Side-chain replacements in a nanobody against a DUF6922 protein

The target was a DUF6922 domain-containing protein from Clostridia, with this sequence: MKLPEDFKILFKNYNFEMLDTEKHKELIIKTVLANGNWEHIEKLFTFYSSNEIKDVFLKDFYGARELPIPTIYLWGSIFLDEKEYWEYRNMRSKMNLVEKWKQTRKIHK

The binder was a 115-residue nanobody, which began as: QLQLVESGGGLVQAGGSMRLSCAASRNYPGLIFGWHRQAPGKQRELVAKIFITHENYADSVKGRFTISRDNTKNTVYLQMNSLKVEDTAVYYCAASIGFSPQEYWGQGTQVTVSS

Computed backbone of the complex, before any changes:
């Protein structure tokens, strides 16, 4: 099945006319979760079940983790259980403190 | 600016069923609705949440409770089946909008499950 034309803005680096909701499921879901507005997101849930969308998110989260951090913050709050989500957020907070400390040392160089 | 009003609580026998309702004063894109509960002397805990069609449940209620949303009425429901005495609590409806940390809360409705 083909995507509606209002999705075209999200896929400028692709041949939009060749995108198929069955063949390109992971690409479409990841792209819309990362870059879609709320109308795009609501339509995404009409093409795929919420479990299909969740499974694509989790495959990325536990795998290559290609999704942007802000995307993980939002969709993790929805798809991860509460404990798992806050463990991820706590780990990120620790990394930010280390990065902040390193930047302070760069200023003295 | 978002007001939430719960209804449907009361007294029910163990093994019984009850449906809670939460009417929202407005609809926003990206709303996440949840039901929380607080038993006497305990911390408030998440029971269920819904975003569009995606539903999440606390382990303690899975298979017994169902959250649902009627977008035409701006109303969220919690269907509670196979109720146990330990489900006794004040149930709160809550909502948040997308990435915003702002949460909106109802005043709560008492659910009492008698043995």
């Amino acid at each position: 099945m083909k995507l509606p034309e209002d999705f075209k803005i999200l896929f400028k680096n692709y041949n939009f006319e060749m995108l198929d909701t069955e063949k390109h499921k992971e690409l479409i879901i990841k792209t819309v979760l990362a870059n879609g507005n709320w109308e795009h997101i609501e339509k995404l849930f009409t093409f795929y079940s919420s479990n299909e969308i969740k499974d694509v998110f989790l495959k990325d989260f536990y795998g290559a983790r290609e999704l942007p951090i802000p995307t993980i913050y939002l969709w993790g709050s929805i798809f991860l259980d509460e404990k798992e989500y806050w463990e991820y957020r706590n780990m990120r907070s620790k990394m930010n403190l280390v990065e902040k400390w390193k930047q302070t040392r760069k200023i003295h160089k | 600016q978002l007001q939430l009003v719960e209804s449907g609580g009361g007294l029910v026998q163990a093994g019984g069923s009850m449906r809670l309702s939460c009417a929202a004063s407005r609809n926003y894109p990206g709303l996440i609705f949840g039901w929380h509960r607080q038993a006497p002397g305990k911390q408030r805990e998440l029971v269920a949440k819904i975003f569009i069609t995606h539903e999440n449940y606390a382990d303690s209620v899975k298979g017994r409770f169902t959250i649902s949303r009627d977008n035409t009425k701006n109303t969220v429901y919690l269907q509670m089946n196979s109720l146990k005495v330990e489900d006794t609590a004040v149930y709160y409806c809550a909502a948040s909008i997308g990435f915003s940390p702002q949460e909106y809360w109802g005043q709560g409705t008492q659910v009492t499950v008698s043995s």

The target's largely helical site offered hydrophobic residues (Trp38, Ile41, Phe45, Leu74, Trp75, Ile78, Phe79) alongside polar ones (Glu42, Ser50, Glu82). Numbering runs sequentially along each chain, not by an antibody scheme. Every structure and effect described here was computed rather than measured. Each mutant was made from, and compared with, the incumbent, the best design so far.

Carrying aspartate in place of Thr53 in CDR2, the modelled complex appeared less stable than the starting one. Threonine had only grazed target Phe45 and Ser50, and the mutant gave no reliable pose to explain the loss.

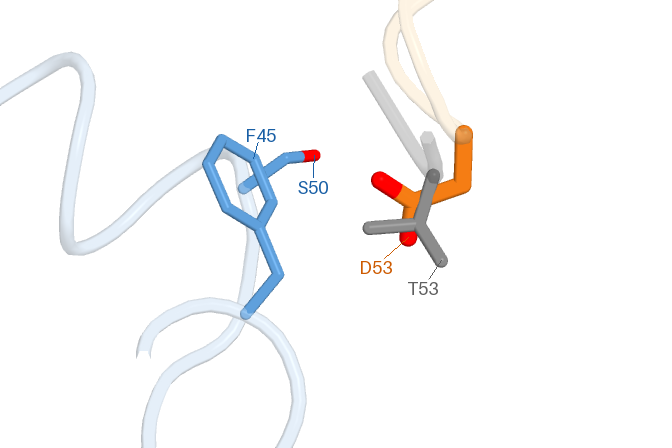
Aspartate (orange) in place of Thr53 (gray), with target Phe45 and Ser50 (blue). Each close-up shows one of several predicted models, with close polar atoms joined by dashes; the discussion ignores those that don't recur across predictions.

Isoleucine in place of Gly30 in CDR1 sharply reduced predicted binding. Glycine had just brushed target Trp38. The mutant could not be placed confidently, so a poor fit for isoleucine, which branches close to the backbone, remained a guess.

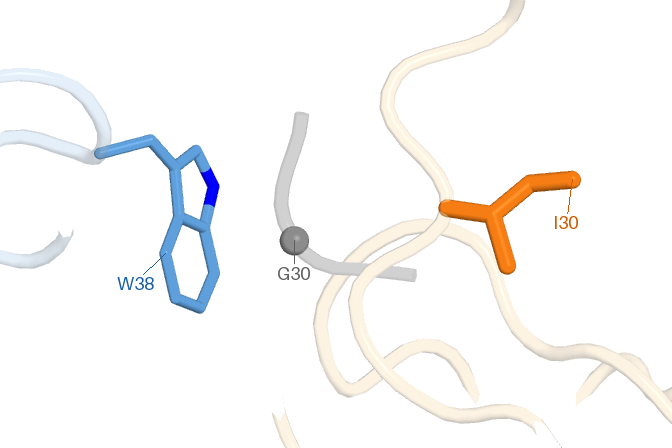
Isoleucine in place of Gly30, laid onto the earlier pose, with target Trp38.

Leucine in place of Gly30, aspartate in place of Thr53 and valine in place of His54 yielded a tighter predicted binder, the new incumbent. Leu30 lay against target Trp38 and Ile41, plausibly burying hydrophobic surface that glycine could not. Asp53 took over histidine's hydrogen bond to target Ser50, while Val54 kept the contacts with target Ile78 and Phe79. Among other shifts, binder Lys49 gained a salt bridge to target Glu82, and binder Phe51 left target Trp38 and Ile41. No single replacement could be credited.

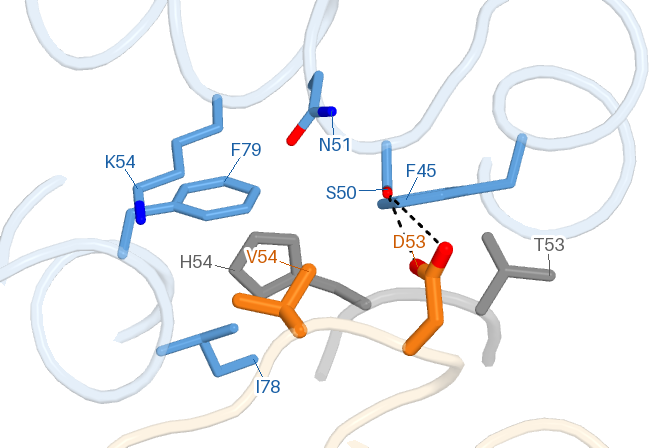
Valine in place of His54 and aspartate in place of Thr53, with target Ser50, Ile78 and Phe79.

With leucine in place of Gly98 in CDR3, the binder outperformed the incumbent in the prediction and succeeded it. Glycine had scarcely reached target Trp38, whereas leucine nestled against target Leu74 and Trp75, probably filling a hydrophobic gap.

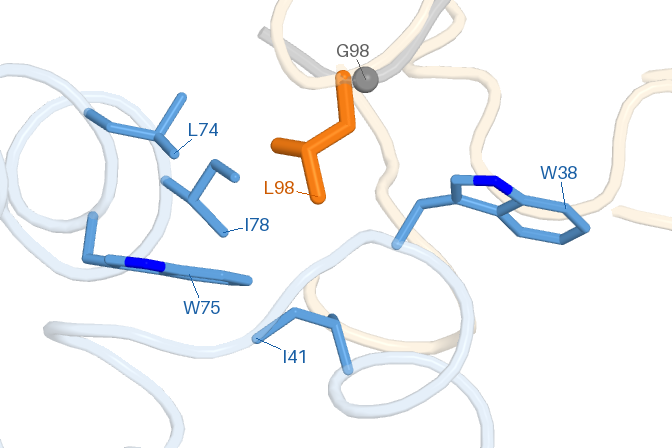
Leucine in place of Gly98, with target Trp38, Leu74 and Trp75.

Carrying serine in place of Pro29 in CDR1 and leucine in place of Glu103 in CDR3, the modelled complex appeared more stable, and both were kept. Proline had rested against target Trp38 and Glu42, and serine, able to donate and accept hydrogen bonds, bonded to both. Position 103 made no lasting contact before or after, while binder Ile97 newly met target Trp38.

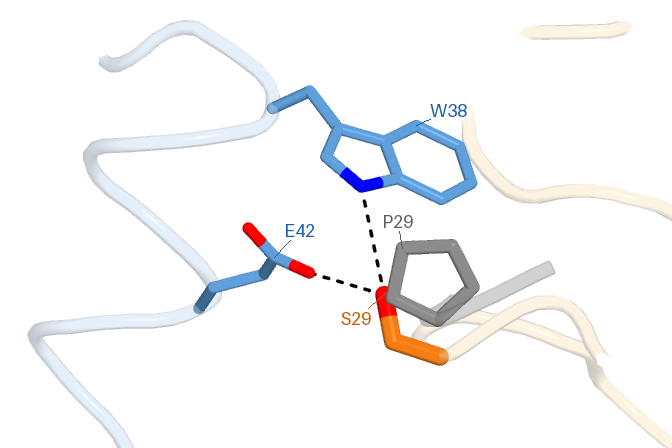
Serine in place of Pro29, with target Trp38 and Glu42.

Tyrosine in place of Phe33 in CDR1 left predicted binding essentially unaltered and was not kept. Neither ring steadily touched the target.

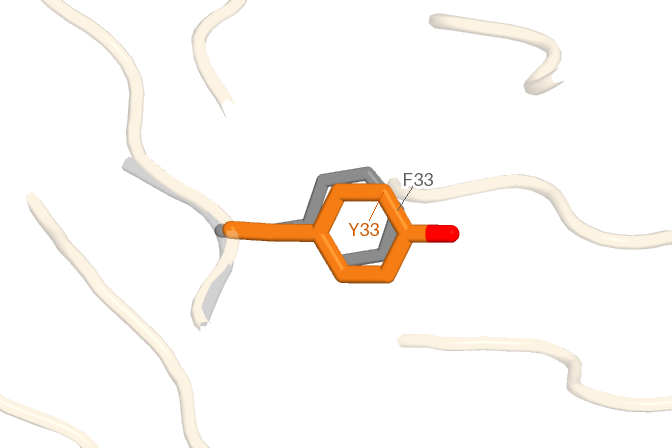
Tyrosine in place of Phe33.

Leucine in place of Ile52 and tyrosine in place of Asp53 yielded a much looser predicted binder. Isoleucine had leaned on target Phe45, and aspartate had hydrogen-bonded to target Ser50. Without a trustworthy pose, the cause stayed open.

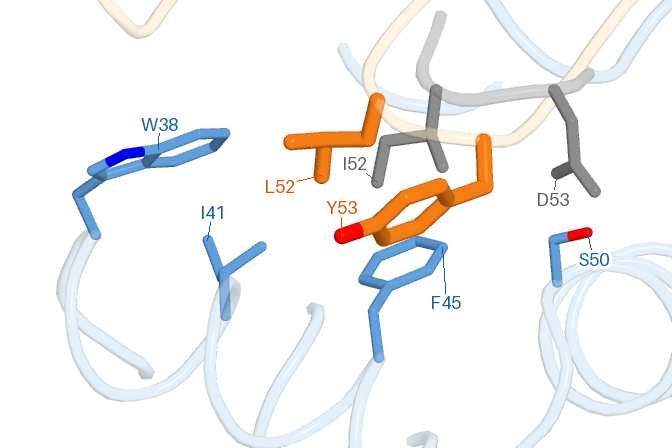
Leucine in place of Ile52 and tyrosine in place of Asp53, with target Phe45 and Ser50.

With threonine in place of Glu55 in CDR2, the binder roughly matched the incumbent in the prediction and was set aside. Neither side chain held a target contact, suggesting that this charge mattered little.

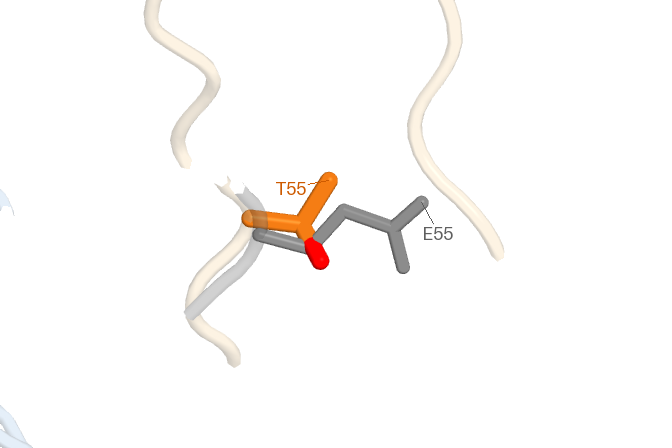
Threonine in place of Glu55.

Carrying proline in place of Ser29 and histidine in place of Val54, both reversions, the modelled complex appeared far less stable. Proline still touched target Trp38 and Glu42 but lost serine's hydrogen bonds. Histidine kept valine's partners, reached target Lys54 and bonded to the backbone of target Ile78, so added contacts did not guarantee a better result.

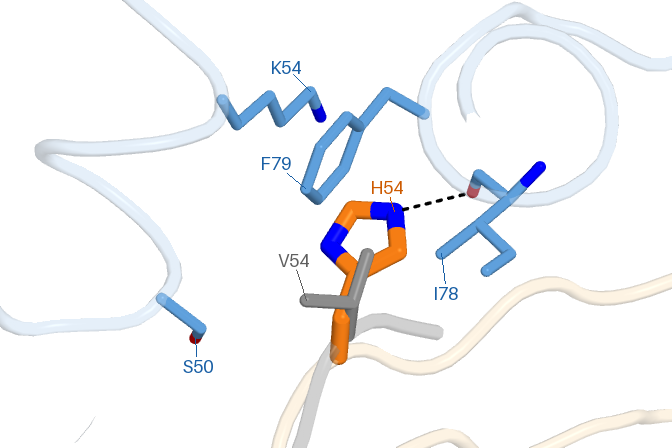
Histidine in place of Val54, with target Lys54, Ile78 and Phe79.

Aspartate in place of Leu98 greatly reduced predicted binding. Leucine had sat among target Ile41, Leu74 and Trp75, while aspartate merely skimmed target Trp38. A carboxylate is costly to strip of water, which probably made it unsuited to this hydrophobic patch. Binder Ser29 also lost its hydrogen bond to target Trp38.

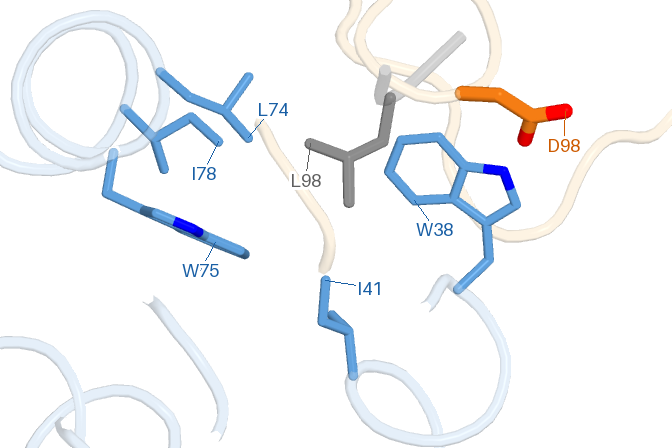
Aspartate in place of Leu98, with target Trp38, Ile41, Leu74 and Trp75.

Histidine in place of Ser29, methionine in place of Ile32 and asparagine in place of Asp53 yielded a far looser predicted binder. Met32 preserved the contact with target Ile78, and Asn53 the hydrogen bond to target Ser50. His29 touched target Glu42 but bonded to neither it nor Trp38, making it the likeliest, though unproven, cause.

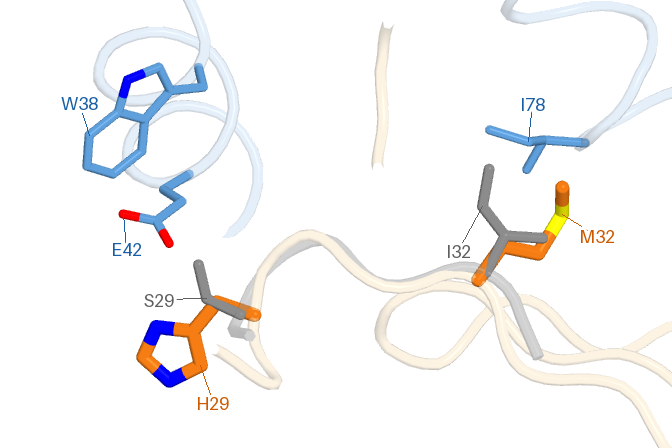
Histidine in place of Ser29 and methionine in place of Ile32, with target Trp38, Glu42 and Ile78.

With valine in place of Leu31 in CDR1, the binder was predicted to outperform the incumbent and took its place. Neither residue steadily met the target, and binder Phe99 lost a contact with target Asn37, so the contacts did not explain the gain.

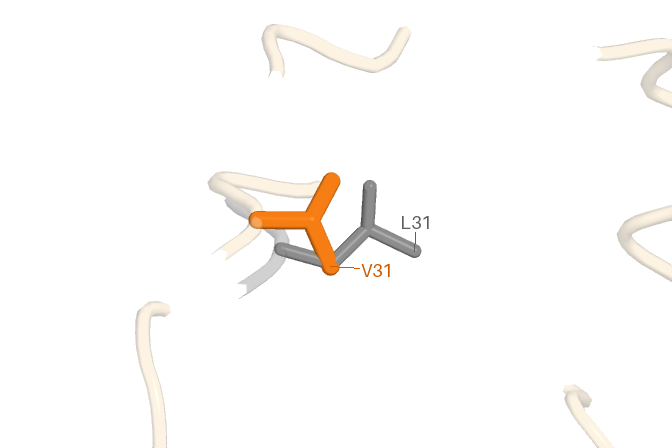
Valine in place of Leu31.

Carrying proline in place of Ser29 as its only replacement, the modelled complex appeared much less stable. Proline stayed against target Trp38 and Glu42 without hydrogen-bonding to either, and no other contact changed. This isolated serine's contribution, probably those bonds, although proline's rigid backbone may also have mattered.

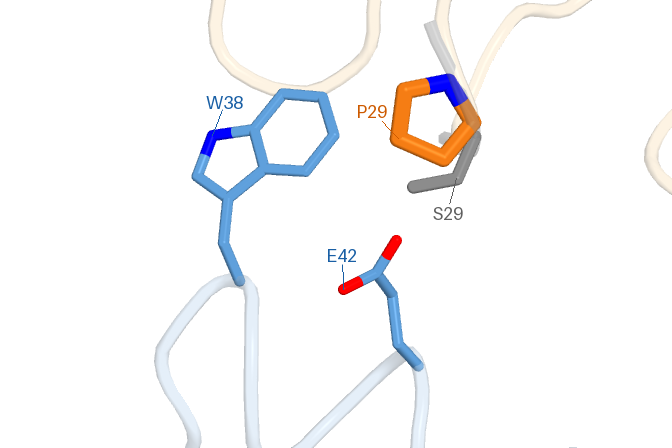
Proline in place of Ser29, with target Trp38 and Glu42.

Threonine in place of Ile52 and methionine in place of Phe99 strongly reduced predicted binding. Thr52 traded a hydrophobic contact with target Phe45 for a hydrogen bond to target Ser50. Phenylalanine had spanned target Trp38, Ile41 and Leu74, of which methionine retained only Trp38. Either loss of nonpolar contact could have been responsible.

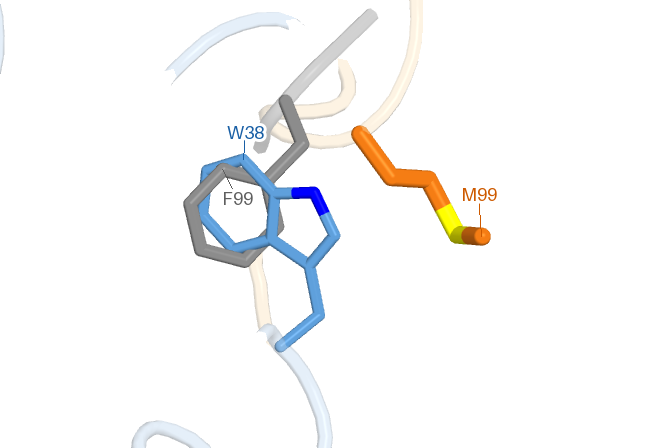
Methionine in place of Phe99, with the old binder laid onto the new pose, beside target Trp38.

Valine in place of Ile97 in CDR3 yielded a binder predicted to be about equivalent, and the incumbent stayed. Both residues touched target Trp38, so isoleucine's extra carbon seemed dispensable.

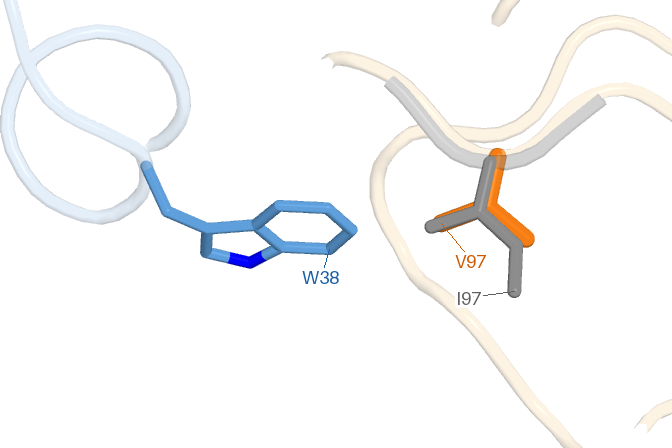
Valine in place of Ile97, with target Trp38.

With proline in place of Ser29, tyrosine in place of Phe33 and isoleucine in place of Val54, the binder underperformed the incumbent in the prediction. Proline again forfeited serine's hydrogen bonds, Tyr33 found no steady partner, and Ile54 added target Ser50 to valine's contacts. The loss was milder than with proline alone, hinting at some compensation from the other replacements.

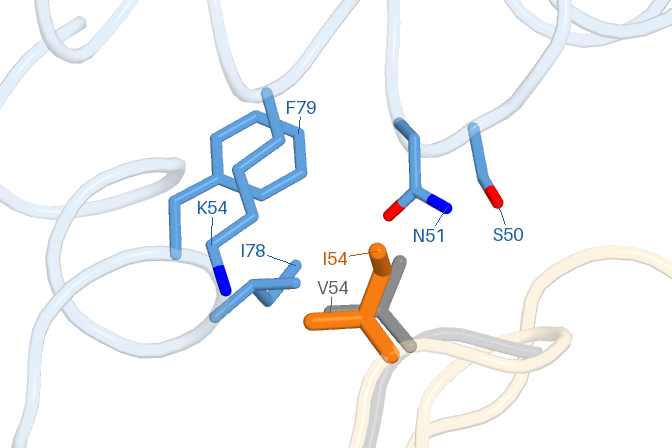
Isoleucine in place of Val54, with target Ser50, Ile78 and Phe79.

Carrying glutamate in place of Ser29, tyrosine in place of Leu30 and arginine in place of Lys49, the modelled complex appeared far less stable and had no dependable pose. Ser29 and Leu30 had engaged target Trp38 and Glu42, and Lys49 had bonded to target Glu82 and the Ser77 backbone. Repulsion between the new glutamate and target Glu42 was one possible cause.

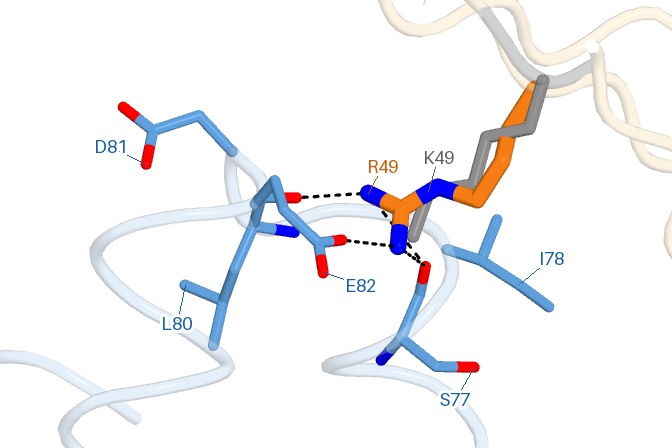
Arginine in place of Lys49, with target Ser77 and Glu82.

Glycine in place of Phe51 and asparagine in place of Ile52 severely reduced predicted binding. Phenylalanine had covered target Phe45, Trp75 and Ile78, with isoleucine also against Phe45. No convincing pose emerged, presumably because CDR2 had lost so much hydrophobic surface.

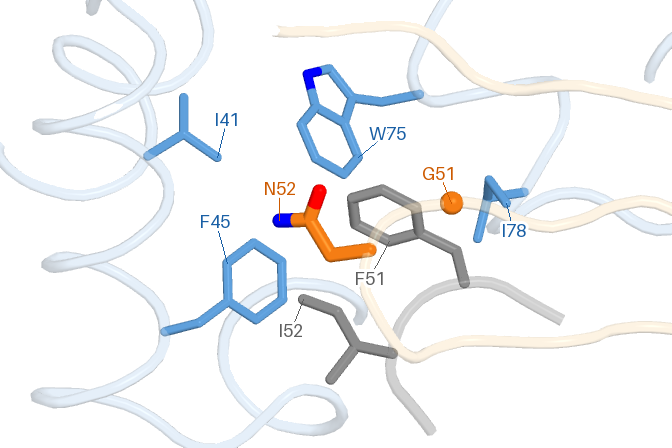
Glycine in place of Phe51 and asparagine in place of Ile52, with target Phe45, Trp75 and Ile78.

The best design carried Ser29, Leu30, Val31, Asp53, Val54, Leu98 and Leu103. It was predicted to bind far better than the start, through a confidently modelled interface, and its sequence was: QLQLVESGGGLVQAGGSMRLSCAASRNYSLVIFGWHRQAPGKQRELVAKIFIDVENYADSVKGRFTISRDNTKNTVYLQMNSLKVEDTAVYYCAASILFSPQLYWGQGTQVTVSS

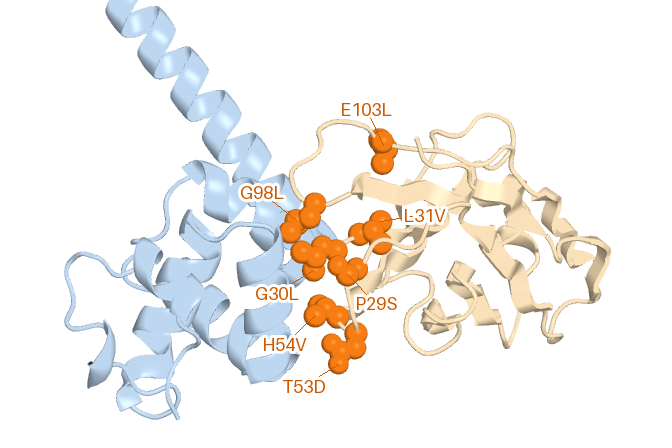
The final complex, with the target pale blue, the binder pale orange and the replaced side chains as orange spheres.

Against this target, the predictions favored hydrophobic side chains from all three binder loops. Aliphatic Leu30 and Ile97 met target Trp38, Leu98 met target Leu74 and Trp75, Ile52 met target Phe45, and Ile32 and Val54 met target Ile78. The binder's aromatic Phe51 and Phe99 each bridged several of these nonpolar residues. Around them, the favored design placed polar partners: a small hydrogen-bonding serine at 29 for target Trp38 and Glu42, aspartate at 53 for target Ser50, and lysine at 49 for target Glu82. That aspartate depended on context, having fared worse alone. Valine was preferred to leucine at 31 for no visible reason, while positions 33, 55 and 97 tolerated the single replacements tried.

The predictions argued most directly against proline at binder position 29, isoleucine at 30 and a negative charge at 98. Less certainly, because the replacements came in groups, they also disfavored larger side chains at 29, replacing Ile52, and giving up the rings at 51 and 99.